The target was a Fido domain-containing protein from Brevibacterium.

Target sequence: MIEYLSVDLVIKIHDRESSAPLLEYGKLESAVLSPQTGYFGQVPYPTLFEKAAVLLSHIANAHAFLDGNKRCAWASCELFLLANGVELNLGTQSLVAFIEDEVVDNNLSVKEIAVWLSQRQA

Starting minibinder sequence: MTREEKKRARIEFVRAVGAVNDKYLASGLGPDSPENQGALRALLVQAESIPGSARALDSKKFMIELVYLNVKEAHQ

Nothing here was measured: all structures and effects on binding are a model's predictions.

Trial 1 changed the binder's R to I at position 10 and K to E at position 61, and predicted affinity fell sharply. In the first helix, R10 had rested against the target's L82, hydrogen-bonded to the backbone of G85 and formed a salt bridge with E87. Binder K61 had no consistent partner. The variant could not be placed reliably. Isoleucine cannot make arginine's polar bonds, which was the likelier cause, although the substitutions were not separated. The starting design remained the incumbent.

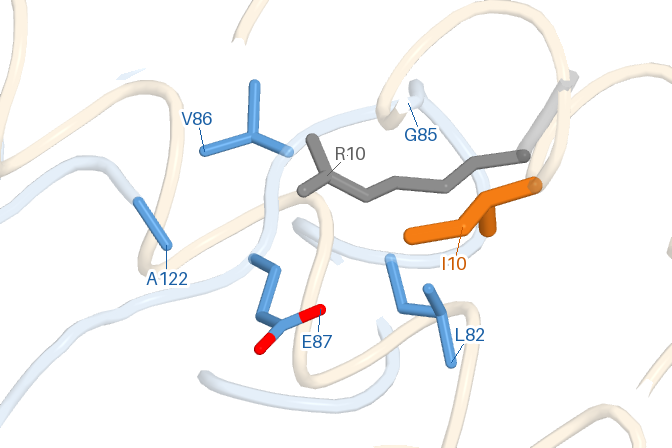
R to I at binder position 10, overlaid on the earlier pose, with the old side chain gray, the new one orange and target residues including L82, G85 and E87 blue. Each close-up shows one of several predicted models, with close polar atoms joined by dashes; the text counts only contacts that most of the models share.

In trial 2, A to T at position 56 was predicted to stabilize the complex. This third-helix alanine had touched the target's E87. Threonine kept that contact, added a hydrogen bond to it and reached target L82, while binder K60 lost its packing there. Having both a hydroxyl and a methyl group probably suited a spot between an acid and a leucine. The variant became the incumbent.

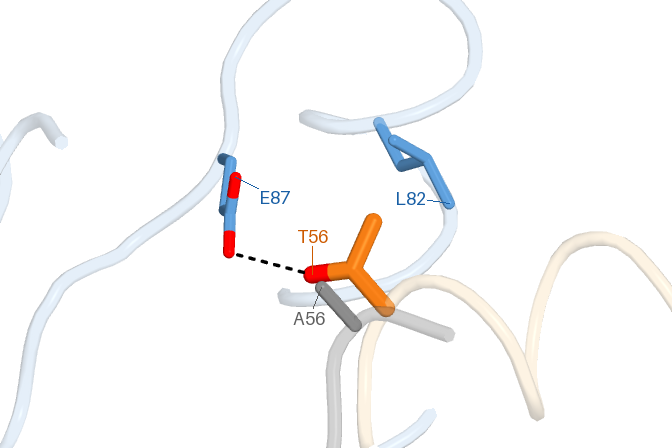
A to T at binder position 56, beside target L82 and E87.

Trial 3 combined N to F at position 36 with T to A at position 56, a pairing expected to hurt. Position 36, in the binder's second helix, made no lasting target contact with either side chain. The reversion gave up the hydrogen bond to target E87 and threonine's contact with L82, which, given trial 2, probably explained the decline. T56 stayed.

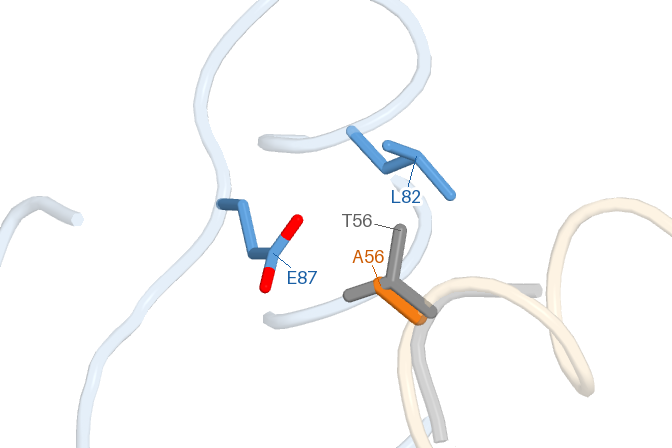
T to A at binder position 56, with target L82 and E87.

Predicted affinity fell in trial 4, with R to L at position 55. In the third helix, R55 had formed a salt bridge with the target's E78, whereas leucine only grazed L82 and E87. Despite some new contacts elsewhere, binder R10 lost its salt bridge to target E87, and binder S53 its backbone hydrogen bond to the same residue. The arginine, which was kept, appeared to help position its neighbors.

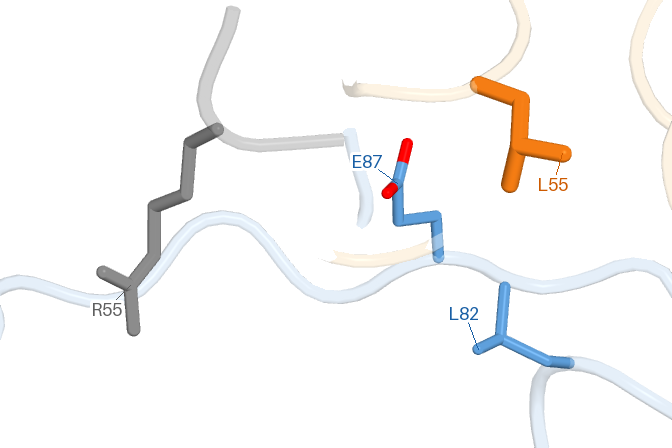
R to L at binder position 55 near target L82 and E87, with the old binder overlaid on the new pose.

Trial 5, R to M at position 55, was predicted to destabilize the complex severely. Methionine likewise left target E78 and merely brushed L82 and E87. Binder T56 and S59 gained hydrogen bonds to target E87, but binder R10 and S53 lost their polar links to it. A long, flexible side chain was apparently no replacement for a positive charge, and the incumbent stood.

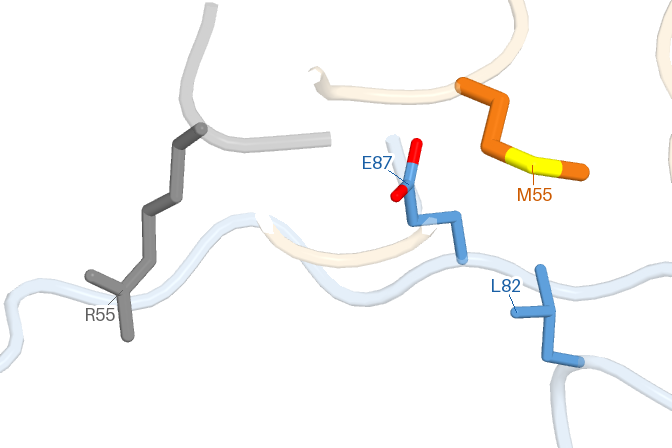
R to M at binder position 55 near target L82 and E87, with the old binder overlaid on the new pose.

With I to D at position 11, trial 6 left predicted affinity essentially unchanged. The first-helix isoleucine had lain against the target's N84 and G85, which aspartate scarcely reached. Meanwhile, binder F62 gained contact with target L9, and binder M63 with target A83. Either these gains compensated or the original packing mattered little. The substitution was not adopted.

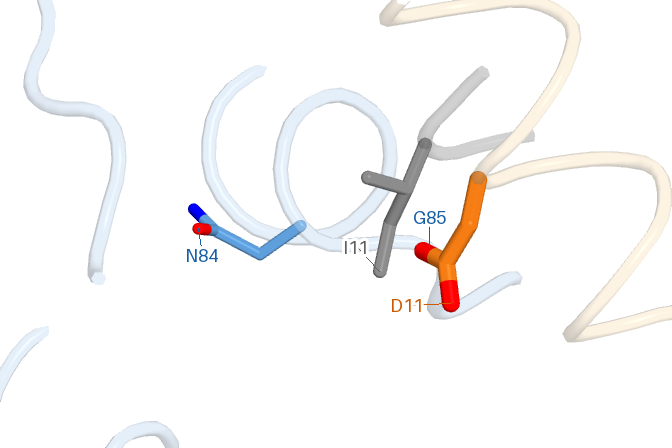
I to D at binder position 11, beside target N84 and G85.

Trial 7 paired V to I at position 14 with F to E at position 62 and was expected to hurt badly. Binder V14 had touched target A83, and binder F62 had spread across K12, I13 and R16 on a target helix. No dependable binding arrangement emerged, and both substitutions were dropped. Replacing an aromatic ring with a charge beside target I13 was plausibly costly, though crowding at position 14 could not be excluded.

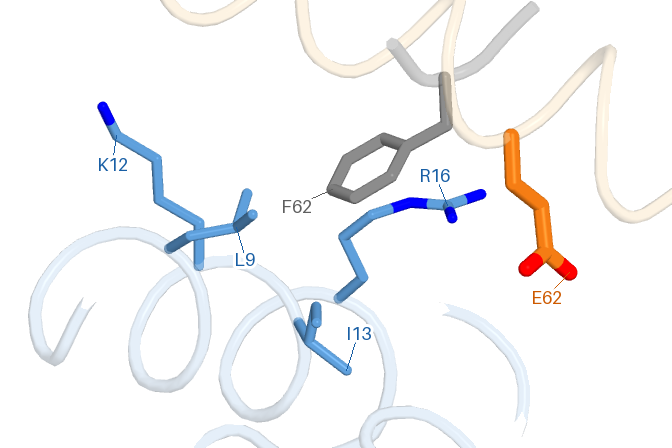
F to E at binder position 62, with target L9, K12, I13 and R16.

In trial 8, F to Y at position 62 and L to M at position 66 brought a steep fall in predicted affinity. Tyrosine hydrogen-bonded to the backbone of target K12 and stayed against R16, but lost phenylalanine's packing with K12 and I13. Methionine kept leucine's contact with target K12 and added L9, and binder E73 gained a salt bridge to target K12. The lost ring packing may have outweighed these additions, but neither substitution was tested alone. Neither was kept.

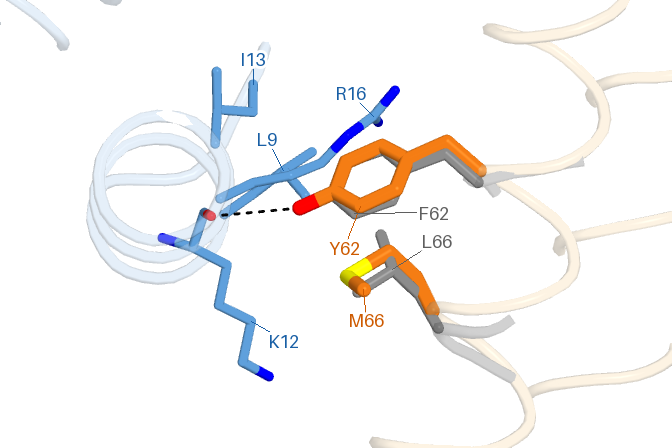
F to Y at binder position 62 and L to M at position 66, with target L9, K12, I13 and R16.

Trial 9 introduced K to E at position 7 and L to A at position 66, and predicted affinity rose. Position 7 touched the target's G85 before and after. Alanine only skimmed target L9 and K12, but binder L69 now lay against K12 and binder E73 formed a salt bridge with it. The smaller residue may have let the end of the third helix engage that lysine, although the charge reversal could also have contributed. Both substitutions entered the incumbent.

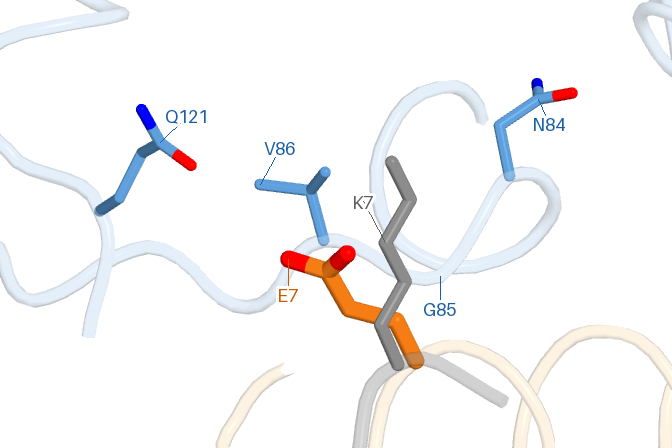
K to E at binder position 7, near target N84, G85, V86 and Q121.

R to Y at position 55, in trial 10, was predicted to destabilize the complex greatly. Tyrosine could not reproduce the salt bridge to target E78, and the binder's placement became too uncertain to show new contacts. As with leucine and methionine, losing the charge was the simplest explanation. The incumbent kept R55.

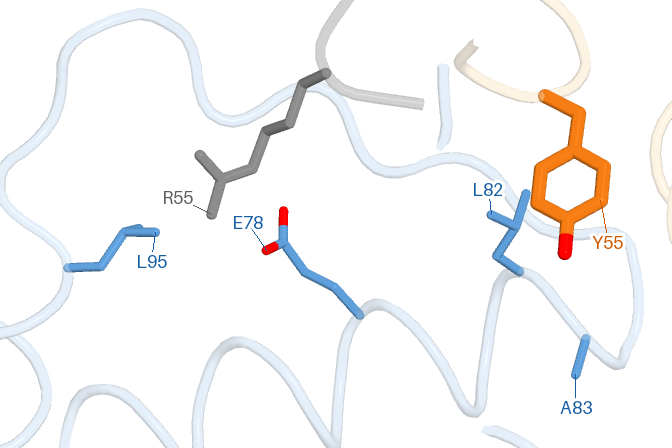
R to Y at binder position 55, overlaid on the earlier pose, with target E78, L82, A83 and L95.

Trial 11 changed R to Q at position 10, which was expected to hurt. Glutamine still lay against target L82 and G85, and its hydrogen bond went to the backbone of L82 instead of G85. Being neutral, it lost the salt bridge to target E87. Binder K6 picked up a bridge to that residue, seemingly without making up the difference, and R10 was retained.

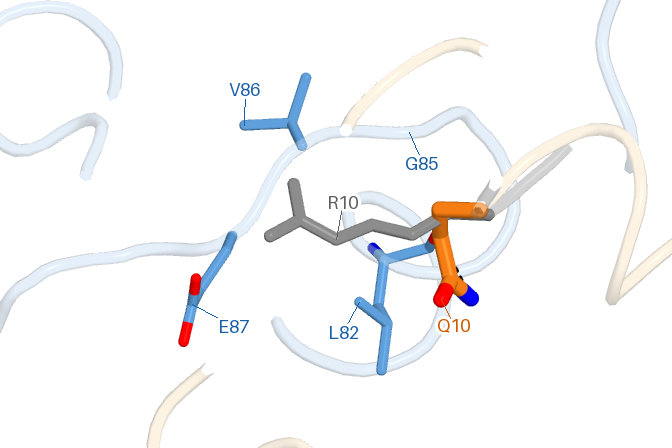
R to Q at binder position 10, with target L82, G85, V86 and E87.

In trial 12, E to W at position 7 together with K to V at position 60 lowered predicted affinity. Tryptophan touched target G85 as glutamate had, and position 60 remained at the fringe of target L82. Binder T56 lost its packing against target E87, but the contacts did not show which substitution was responsible. Both were set aside.

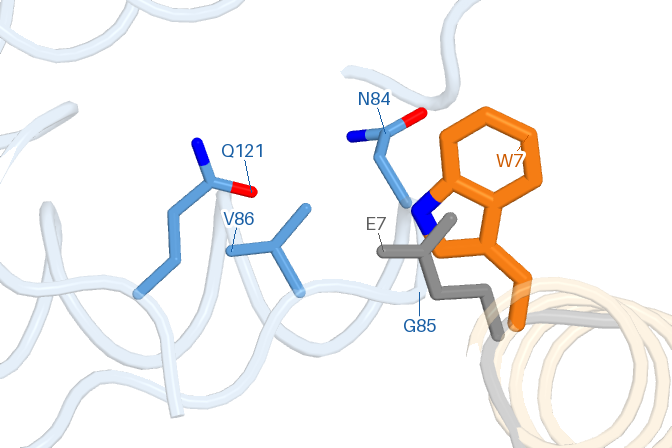
E to W at binder position 7, near target N84, G85, V86 and Q121.

Trial 13, N to S at position 70, was predicted to be roughly neutral. The shorter serine lost asparagine's hydrogen bond to target K12, while a salt bridge appeared between binder R15 and target E3. The hydrogen bond may have been dispensable because binder L69 and E73 also engaged that lysine. The incumbent was unchanged.

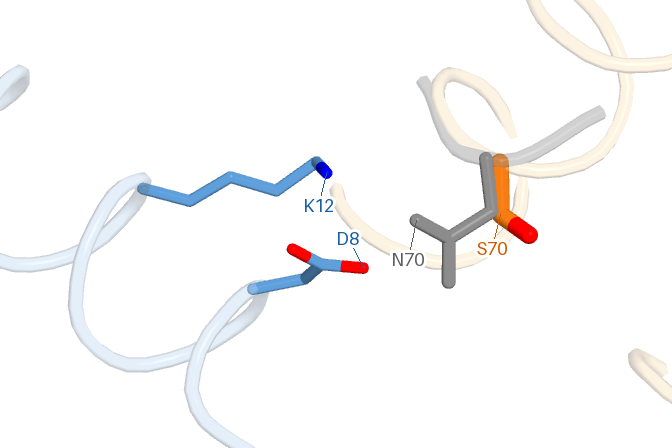
N to S at binder position 70, with target D8 and K12.

Trial 14 joined R to Y at position 10 with R to E at position 55, and predicted affinity plunged. The arginines had paired with the target's E87 and E78, respectively, and the variant had no trustworthy pose. Removing both positive charges and putting an acid near target E78 probably spoiled the electrostatic match, though the share of each substitution was unknown. The variant was discarded.

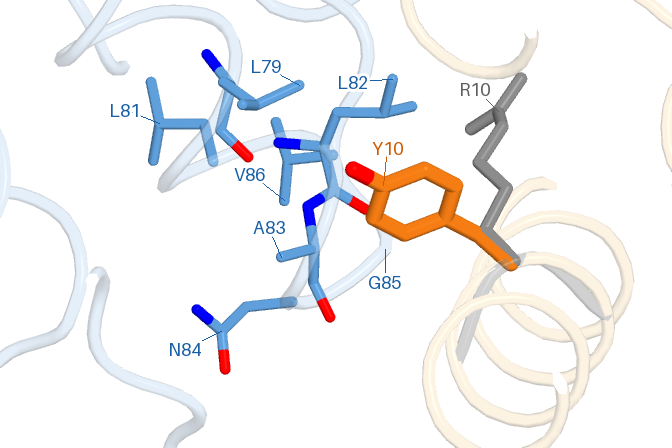
R to Y at binder position 10, overlaid on the earlier pose, with target residues including L82, A83 and G85.

I to V at position 11 made no appreciable difference to predicted affinity in trial 15. Valine preserved isoleucine's contact with target N84 despite being a carbon smaller. Together with the aspartate result, this suggested a tolerant position at the edge of the interface. I11 remained.

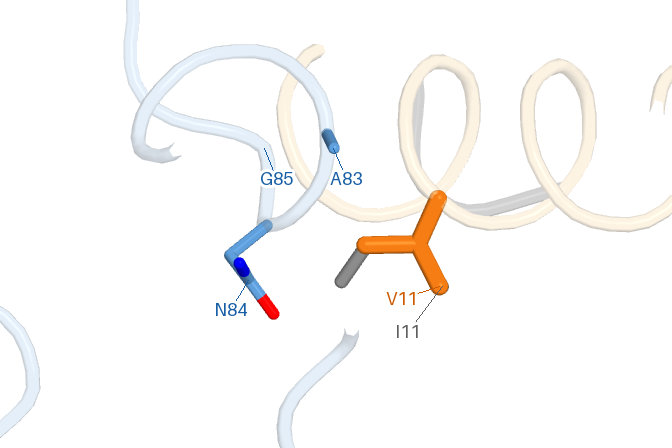
I to V at binder position 11, beside target A83, N84 and G85.

In trial 16, V to A at position 20 and G to V at position 52 were predicted to destabilize the complex markedly. Before and after, position 20 had no regular target partner and position 52 only brushed target E87. Binder F62 lost contact with target L79, and binder R3 gained a hydrogen bond to target Q121, changes that hardly explained so large an effect. Valine may have strained the binder's loop, or alanine may have loosened packing around its first helix. Neither was carried forward.

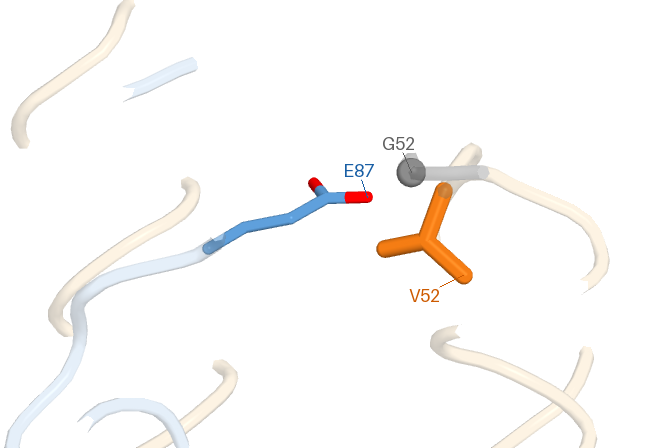
G to V at binder position 52, near target E87.

Trial 17 changed S to L at position 59, which was expected to help. Serine, in the third helix, had only just reached the target's L79 and L82. Leucine settled against both and against E78, probably filling space over a hydrophobic patch. Binder R55 came close to the similarly charged target R16, apparently a tolerable cost. This variant became the incumbent.

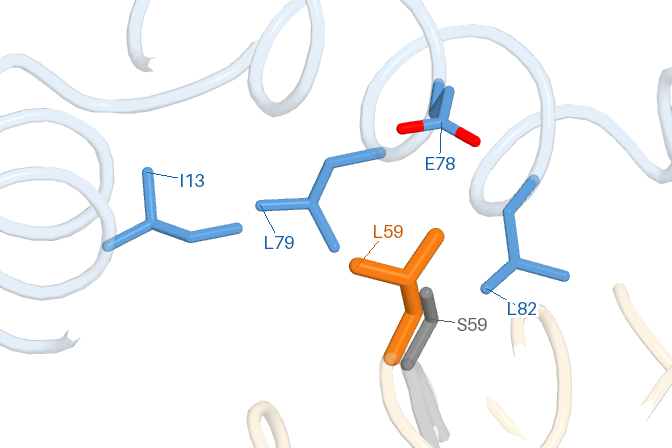
S to L at binder position 59, with target I13, E78, L79 and L82.

The best design overall was that of trial 17, carrying K to E at position 7, A to T at position 56, S to L at position 59 and L to A at position 66. Its predicted affinity was far above that of the start, and its interface was modelled with confidence.

Final sequence: MTREEKERARIEFVRAVGAVNDKYLASGLGPDSPENQGALRALLVQAESIPGSARTLDLKKFMIEAVYLNVKEAHQ

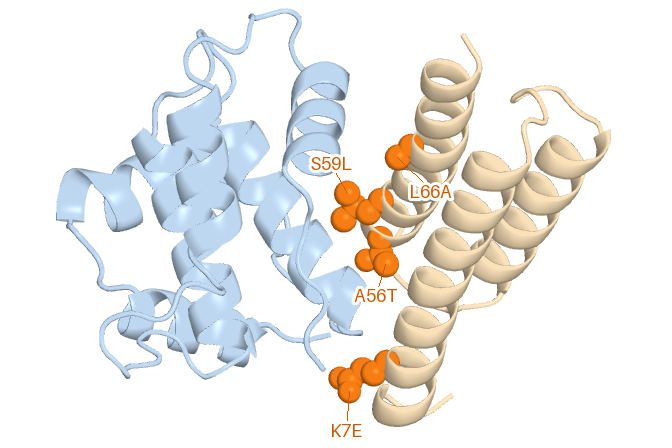
The whole final complex, with the target pale blue, the binder pale orange and side chains that differ from the start as orange spheres.

The predictions favored a binder that covered the target's hydrophobic helical surface and paired with the charges around it. At the center, binder L59 and M63 lay over target L79 and L82, with leucine preferred to serine at position 59. Binder F62 spanned target L9, K12, I13, R16 and L79. Around this patch, arginine was preferred at binder position 10, reaching target E87 and the G85 backbone, and at position 55, finally bridging to target E17 and E78. Threonine at position 56 supplied both packing and a hydrogen bond to target E87, which binder S53 also held. Binder D58 paired with target R16, and binder L69 and E73 engaged target K12, though none of these binder positions was varied.

Glutamate at binder position 7 and alanine at 66 were favored as a pair, while positions 11 and 70 tolerated the substitutions tried. The predictions argued most directly against replacing R10 or R55 with a neutral residue. With less certainty, because the evidence came from paired substitutions, they also disfavored a more polar side chain in place of F62, tryptophan at 7 with valine at 60, and changing the loop's G52 together with V20.